# Mutating a minibinder against an archaeal AsnC/Lrp domain

The target is an AsnC/Lrp transcription regulator ligand binding domain-containing protein from Archaea.

Target sequence: MEEKDKKEYEEVISSYYGDEQVAALVTFKIDTKGSDSVARRIASSEHIEDVFLVTGDTDIIAKARFPSYAALKKFIVDDVADIDGVKETKTFMVVTTFKERGKIREEEEEPKK

Starting minibinder: SIKEKAEEIQREPKEVNSNLSVEIEVDEDGKITFVEMRIIKKGVNKKDREDAFLLFMLAFYLLRNQ

Predicted starting complex, target first:
């Protein structure tokens, strides 16, 4: 991807998120399985709404809600790198939330193209 | 252009290396159905993370607007 094209793409994406918060799920593989300290460090991050230690192929699952492209970028690109004990992350963007915290989310229409 | 990049992604949707990947899958109609970003912290510099993040977000944008 060429440098001049990156600016164009970021402007389009940033404009798209100007009106809407974006939810993401982030999974973490950590150096020490079951580490409460790593989970508590992740939970201290500003835009993280939920953090769970889980059993399975990943160690921690967090739900986050970001107010902007810049906030999401900062977390994924920068903040995670400063969390000791994290080996790997995977990020899943939430397309639609149907129910959250026990409440059915009534539709907000997606922005028209 | 974004339109040209969108067509490229839909045609060849996957960029992968051992420590940093953006995985993109498309269905038979060319519609993006899967977008995932994976970062292994070891051996990945900030510029590469930024580039992958931009590709990831571009693919997600296309998914939302197709």
């Amino acid at each position: 991807m060429e440098e001049k094209d990156k600016k164009e793409y970021e402007e389009v994406i940033s404009s798209y998120y100007g009106d809407e918060q974006v939810a993401a799920l982030v999974t973490f593989k950590i150096d020490t399985k079951g580490s409460d300290s790593v989970a508590r460090r992740i939970a201290s991050s500003e835009h993280i709404e939920d953090v769970f230690l889980v059993t399975g192929d990943t160690d921690i699952i967090a739900k986050a809600r970001f107010p902007s492209y810049a906030a999401l970028k900062k977390f994924i690109v920068d903040d995670v790198a400063d969390i000791d004990g994290v080996k790997e992350t995977k990020t899943f963007m939430v397309v639609t939330t149907f129910k959250e915290r026990g409440k059915i989310r009534e539709e907000e229409e997606e922005p028209k193209k | 252009s974004i339109k040209e990049k969108a067509e490229e992604i839909q045609r060849e949707p996957k960029e992968v290396n051992s420590n940093l990947s953006v995985e993109i899958e498309v269905d038979e109609d060319g519609k993006i159905t899967f977008v995932e970003m994976r970062i292994i912290k070891k051996g990945v510099n900030k510029k590469d993370r930024e580039d992958a993040f931009l590709l990831f977000m571009l693919a997600f944008y296309l998914l939302r607007n197709q």

All structures and binding effects described here were predicted by a model, not measured in a laboratory.

## 1. Position 10

Glutamate in place of Gln10, in the binder's first helix, scored about level with the starting design. Neither side chain made steady contact with the target, so the new charge had no obvious partner. The starting design remained the current lead.

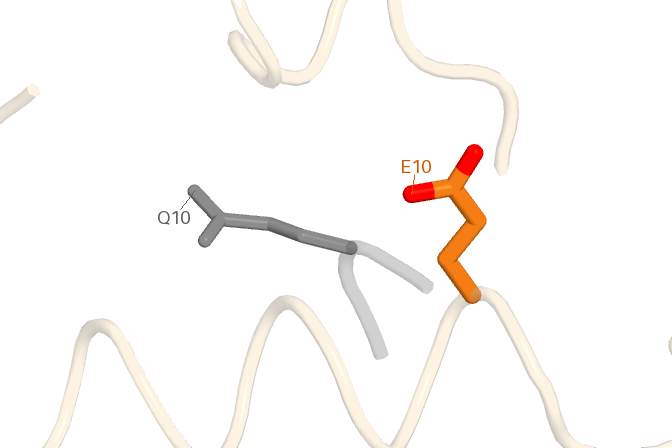
Glutamate (orange) in place of Gln10 (gray), with the old binder overlaid on the new pose and no target residue (blue in close-ups) near enough to draw. Throughout, dashed lines are the polar contacts of just the one model drawn; the text goes by what most predictions agree on, which may be fewer bonds.

## 2. Positions 2 and 5

Leucine in place of Ile2 and alanine in place of Lys5, both in the first helix, left the prediction essentially unchanged. Leucine kept isoleucine's contact with the target's Val12 and traded Tyr9 for Ile13, while alanine still touched Tyr9 as lysine had. This patch seemed to accept different nonpolar contacts, and neither mutation was kept.

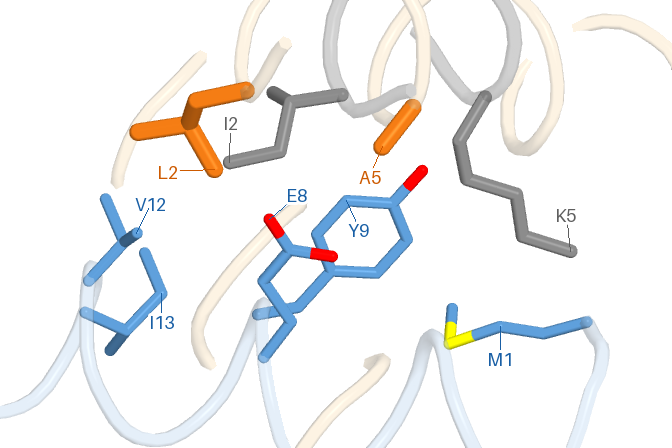
Leucine in place of Ile2 and alanine in place of Lys5, with the target's Tyr9, Val12 and Ile13.

## 3. Positions 10, 18 and 48

With glutamate in place of Gln10, proline in place of Ser18 and glutamate in place of Asp48, the modelled interface improved. None of these positions steadily touched the target before or after, although the binder's Lys46 and Glu50 gained contacts with the target's Val77.

Proline might have stiffened the loop at 18, and glutamate suits a helix better than aspartate at 48, but neither was tested alone. All three mutations passed into the current lead.

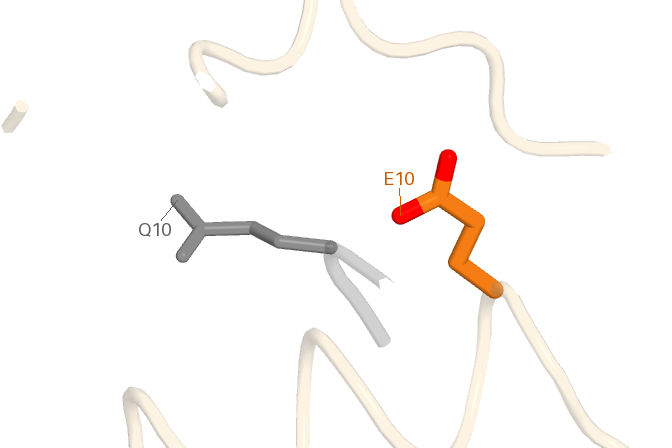
Glutamate in place of Gln10, with the old binder overlaid on the new pose and no target residue within drawing range.

## 4. Positions 36, 37 and 39

Tyrosine in place of Glu36, histidine in place of Met37 and tyrosine in place of Ile39 scored far below the current lead. These residues lay in the binder's second strand, where Glu36 had rested on the target's Lys90 and Phe92, and the backbones of Met37 and Ile39 had hydrogen-bonded to Thr91 and Thr89.

The rejected variant could not be placed reliably on the target. Bulky rings may have disturbed the strand pairing, though no single mutation could be blamed.

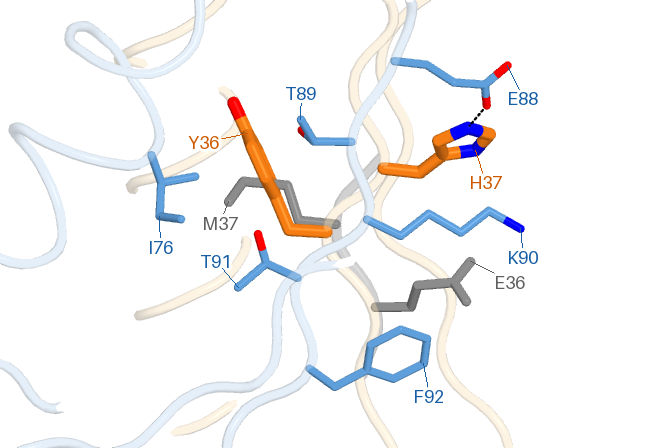
Tyrosine in place of Glu36 and histidine in place of Met37, beside the target's Lys90, Thr91 and Phe92.

## 5. Position 53

Aspartate in place of Phe53, in the second helix, came out far behind in the prediction and was dropped. The phenylalanine had nestled among the target's Tyr69, Leu72, Lys73, Ile76 and Val77. Aspartate hydrogen-bonded to Tyr69 and touched Lys73 but lost the other three. One hydrogen bond was probably poor compensation for vacating a largely hydrophobic pocket and putting a charge into it.

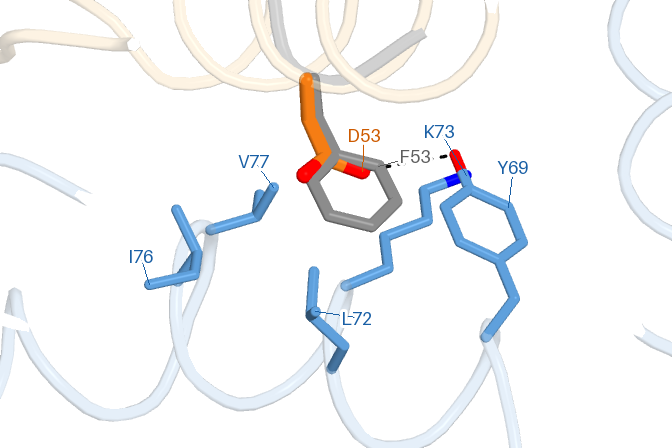
Aspartate in place of Phe53, among the target's Tyr69, Leu72, Lys73, Ile76 and Val77.

## 6. Position 47

Glutamate in place of Lys47, in the second helix, made no real difference to the prediction. Lysine had formed a salt bridge with the target's Glu3 while sitting near the like-charged Lys6. Glutamate gave up both and sat near Glu3, again a like charge. Such mixed surroundings may favor neither sign, and Lys47 stayed.

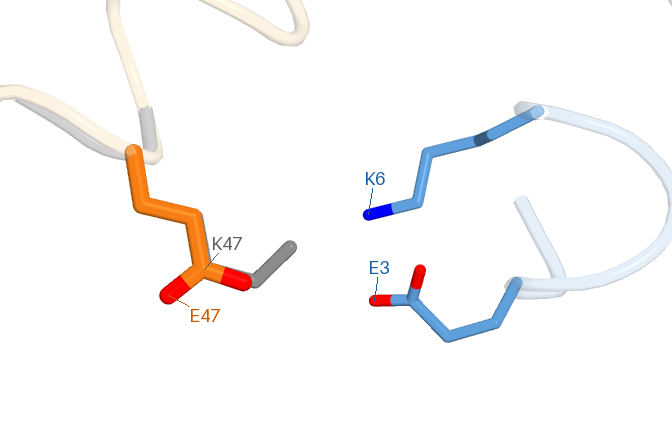
Glutamate in place of Lys47, near the target's Glu3 and Lys6.

## 7. Positions 5, 38 and 60

A variant with arginine in place of Lys5, glutamine in place of Arg38 and leucine in place of Phe60 roughly tied with the current lead. Position 5 lost its contact with the target's Tyr9. On the strand, glutamine turned the salt bridge with Glu88 into a hydrogen bond and still lay against Lys90. In the second helix, leucine kept phenylalanine's contact with Met93 but not Tyr17.

The lost interactions appeared dispensable, unless new contacts elsewhere with the target's Met1 offset them. Nothing was carried forward.

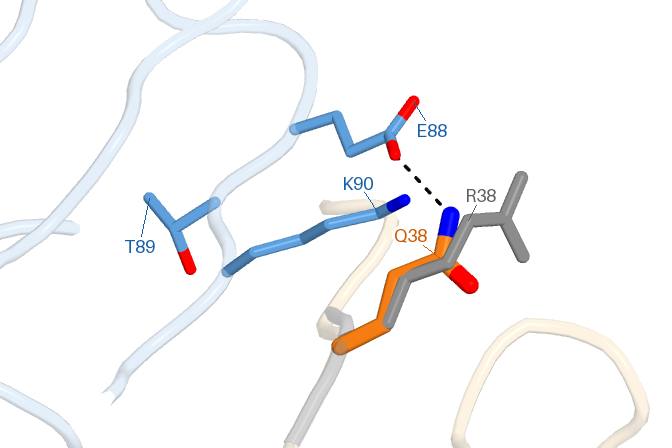
Glutamine in place of Arg38, with the target's Glu88, Thr89 and Lys90.

## 8. Position 39

The modelled interface deteriorated sharply with asparagine in place of Ile39, so isoleucine was retained. This strand position kept its backbone hydrogen bond to the target's Thr89, and the only loss was a distant bond between the binder's Met57 and the target's Tyr17. The contacts explained little. Isoleucine is hydrophobic and favors strands, so it may have supported the binder's shape in a way asparagine could not.

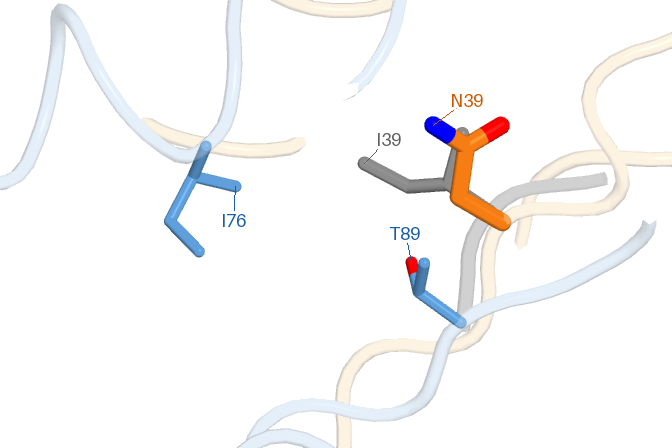
Asparagine in place of Ile39, near the target's Ile76 and Thr89.

## 9. Positions 46, 49 and 57

Leucine in place of Lys46, asparagine in place of Arg49 and phenylalanine in place of Met57, all in the second helix, scored far below the current lead. Lys46 had formed a salt bridge with the target's Asp78, Arg49 had hydrogen-bonded to the backbone of Val77, and Met57 had fitted among Tyr17, Tyr69, Leu72 and Met93.

No trustworthy binding arrangement emerged, and the variant was discarded. Lost polar anchors or a rigid ring crowding methionine's site could each have contributed.

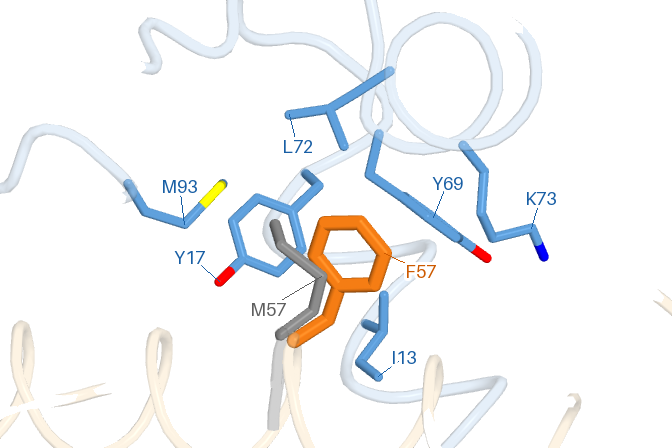
Phenylalanine in place of Met57, with the target's Tyr17, Tyr69, Leu72 and Met93.

## 10. Positions 5, 46 and 56

Phenylalanine in place of Lys5, arginine in place of Lys46 and lysine in place of Phe56 fell far behind in the prediction. Position 5 kept the target's Tyr9 and added Met1, and arginine preserved the contacts with Val77 and Asp78. At 56, in the second helix, lysine still reached Thr91 but lost Met93.

A charge on that hydrophobic face was the likeliest culprit, though it was not isolated. The current lead stood.

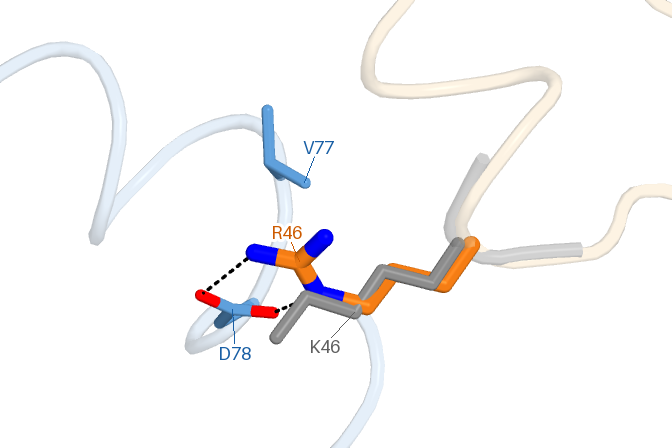
Arginine in place of Lys46, beside the target's Val77 and Asp78.

## 11. Positions 40 and 63

With leucine in place of Ile40 and glutamine in place of Leu63, the modelled interface deteriorated greatly, and neither was adopted. On the strand, leucine touched the target's Glu88 just as isoleucine had. Near the end of the second helix, glutamine lost Leu63's contact with Val95, and the binder's Arg64 lost its salt bridge with the target's Glu20. The polar residue may have loosened that end, although leucine's weaker strand preference could also have mattered.

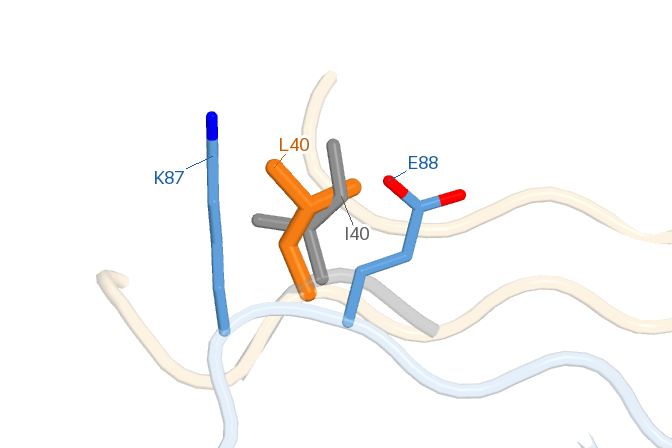
Leucine in place of Ile40, next to the target's Lys87 and Glu88.

## 12. Positions 53 and 65

Lysine in place of Phe53 and leucine in place of Asn65 scored far below the current lead. The model could not settle on a placement for this variant, which was set aside. Asn65, near the binder's C-terminus, had hydrogen-bonded to the target's Tyr16, something a leucine side chain cannot do. As with aspartate earlier, a charge in Phe53's pocket was a plausible cause, but the two mutations could not be separated.

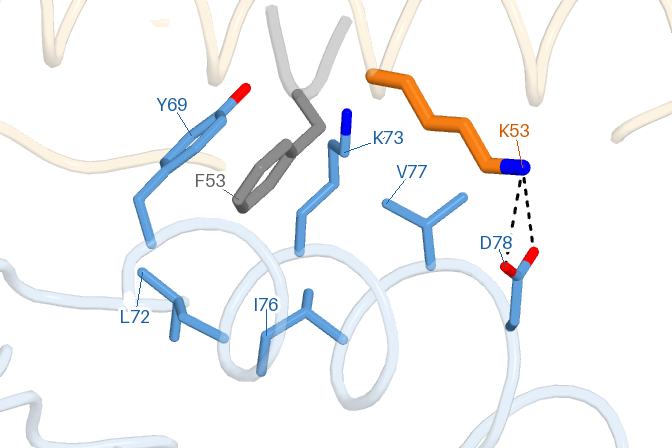
Lysine in place of Phe53, with the target's Tyr69, Leu72, Lys73, Ile76 and Val77.

## 13. Positions 49 and 56

Leucine in place of Arg49 and tryptophan in place of Phe56 came out behind in the prediction and were not kept. Leucine lay against the target's Val77 but could not reproduce arginine's hydrogen bond to its backbone. Tryptophan retained Thr91 and Met93 and also reached Leu72. The added hydrophobic contact brought no net benefit, perhaps because the hydrogen bond mattered or because the larger ring strained the fit.

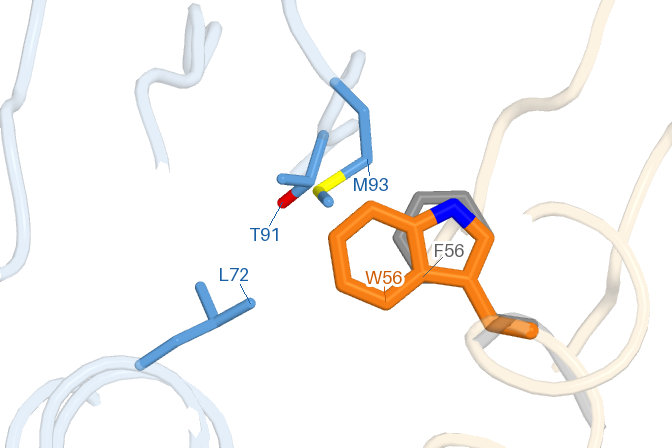
Tryptophan in place of Phe56, against the target's Leu72, Thr91 and Met93.

## 14. Position 36

Tyrosine in place of Glu36 scored above the current lead and took over that role. It touched the same target residues as glutamate, Lys90 and Phe92, possibly offering them a broader surface while suiting the strand well. Its tolerance here suggested that the trouble in variant 4 involved position 37 or 39.

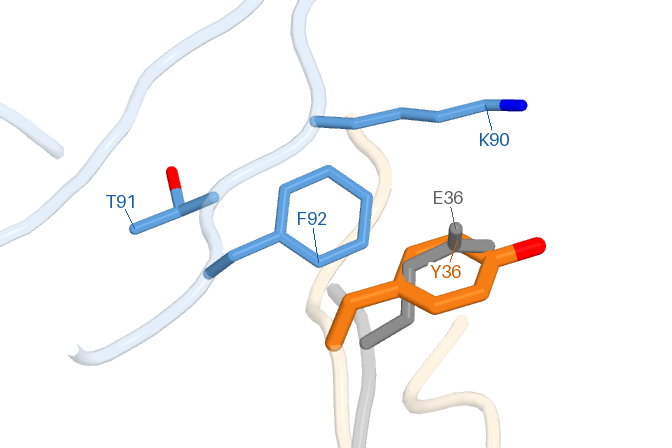
Tyrosine in place of Glu36, beside the target's Lys90, Thr91 and Phe92.

## 15. Positions 54 and 57

The modelled interface deteriorated with asparagine in place of Leu54 and aspartate in place of Met57, both in the second helix. Asparagine hydrogen-bonded to the target's Tyr9 and Lys73 but gave up leucine's contacts with Lys6, Glu10 and Ile13. Aspartate hydrogen-bonded to Tyr69 but lost Tyr17, Leu72 and Met93. The new bonds apparently could not replace the broad nonpolar packing, and the current lead was unchanged.

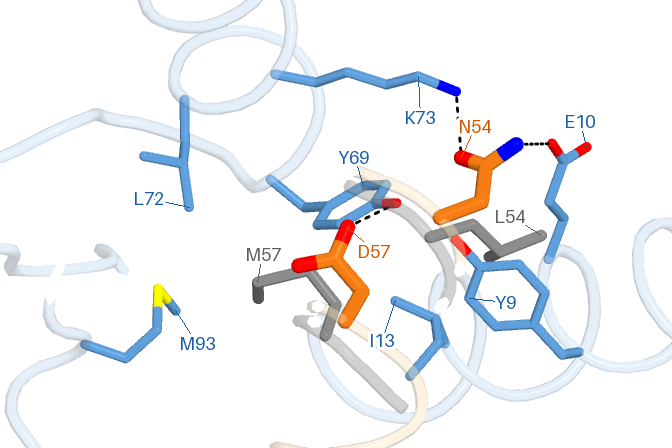
Asparagine in place of Leu54 and aspartate in place of Met57, with the target's Tyr9, Ile13, Tyr69, Leu72, Lys73 and Met93.

## 16. Positions 13 and 36

Alanine in place of Pro13 and glutamate in place of Tyr36 came out ahead in the prediction, becoming the current lead. Position 13 had no steady target contact either way, and glutamate again rested on the target's Lys90 and Phe92. The binder's Lys46 and Arg49 both gained packing against the target's Val77.

Since this undid the tyrosine mutation, only Ala13 distinguished the design from variant 3, an earlier lead. Removing a proline may have steadied the first helix, and tyrosine was evidently not essential at 36.

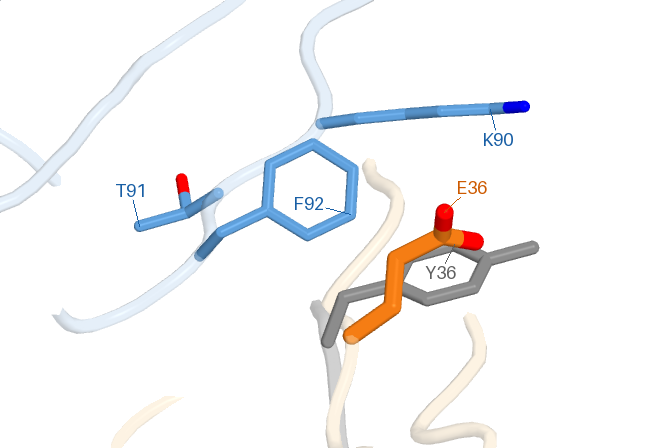
Glutamate in place of Tyr36, with the target's Lys90, Thr91 and Phe92.

## 17. Position 60

Proline in place of Phe60 scored far below the current lead and was rejected. It kept the target's Met93 but lost Tyr17. Leucine had lost the same contact in variant 7 without an overall penalty, so the likelier cause was proline distorting the second helix. Consistent with that, the binder's Phe53 and Leu54 lost contact with the target's Ile76 and Tyr9, respectively.

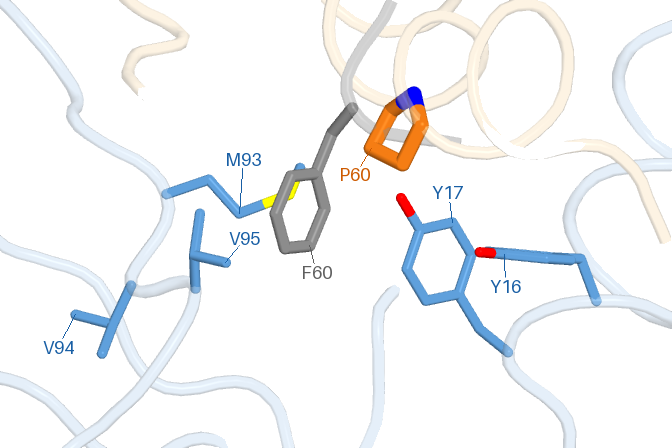
Proline in place of Phe60, near the target's Tyr17, Met93 and Val95.

## The final design

Variant 16 was the best overall and scored far above the start, with a confidently predicted interface. It carried Glu10, Ala13, Pro18 and Glu48, none of which steadily touched the target.

Final sequence: SIKEKAEEIEREAKEVNPNLSVEIEVDEDGKITFVEMRIIKKGVNKKEREDAFLLFMLAFYLLRNQ

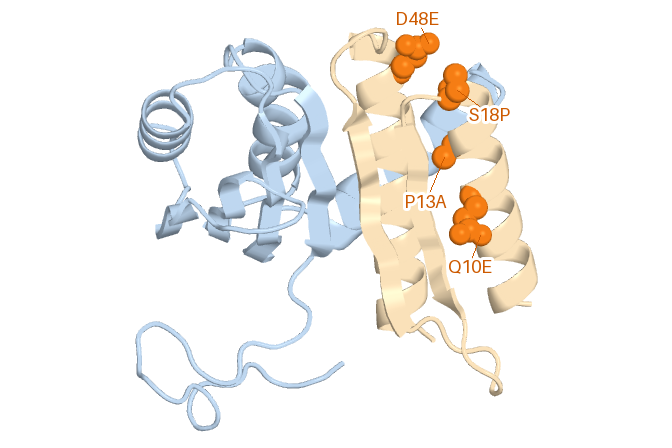
The final complex, with the target pale blue, the binder pale orange and side chains that differ from the start as orange spheres.

## What this target wants from a binder

The predictions favor a hydrophobic helix face alongside a paired strand. On the helix, the clearest requirement is a large nonpolar side chain at binder position 53, where phenylalanine fills the pocket around the target's Leu72, Ile76 and Val77. Leu54, Phe56 and Met57 extend that face toward the target's Ile13, Tyr17 and Met93, though they were only changed alongside other residues.

On the strand, binder positions 37, 39 and 41 make backbone hydrogen bonds to the target's Thr91, Thr89 and Lys87, and isoleucine is favored at 39. At the rim, the binder's Lys46 and Arg49 appear worth keeping as polar partners for the target's Asp78 and the backbone of Val77. Positions 36 and 47 allow more freedom.

The predictions argue against charged or polar residues on the hydrophobic face, asparagine at 39 and proline within the binding helix. They also favor attention to residues away from the interface, where substitutions suited to the binder's own helices and loops accompanied the lasting gains.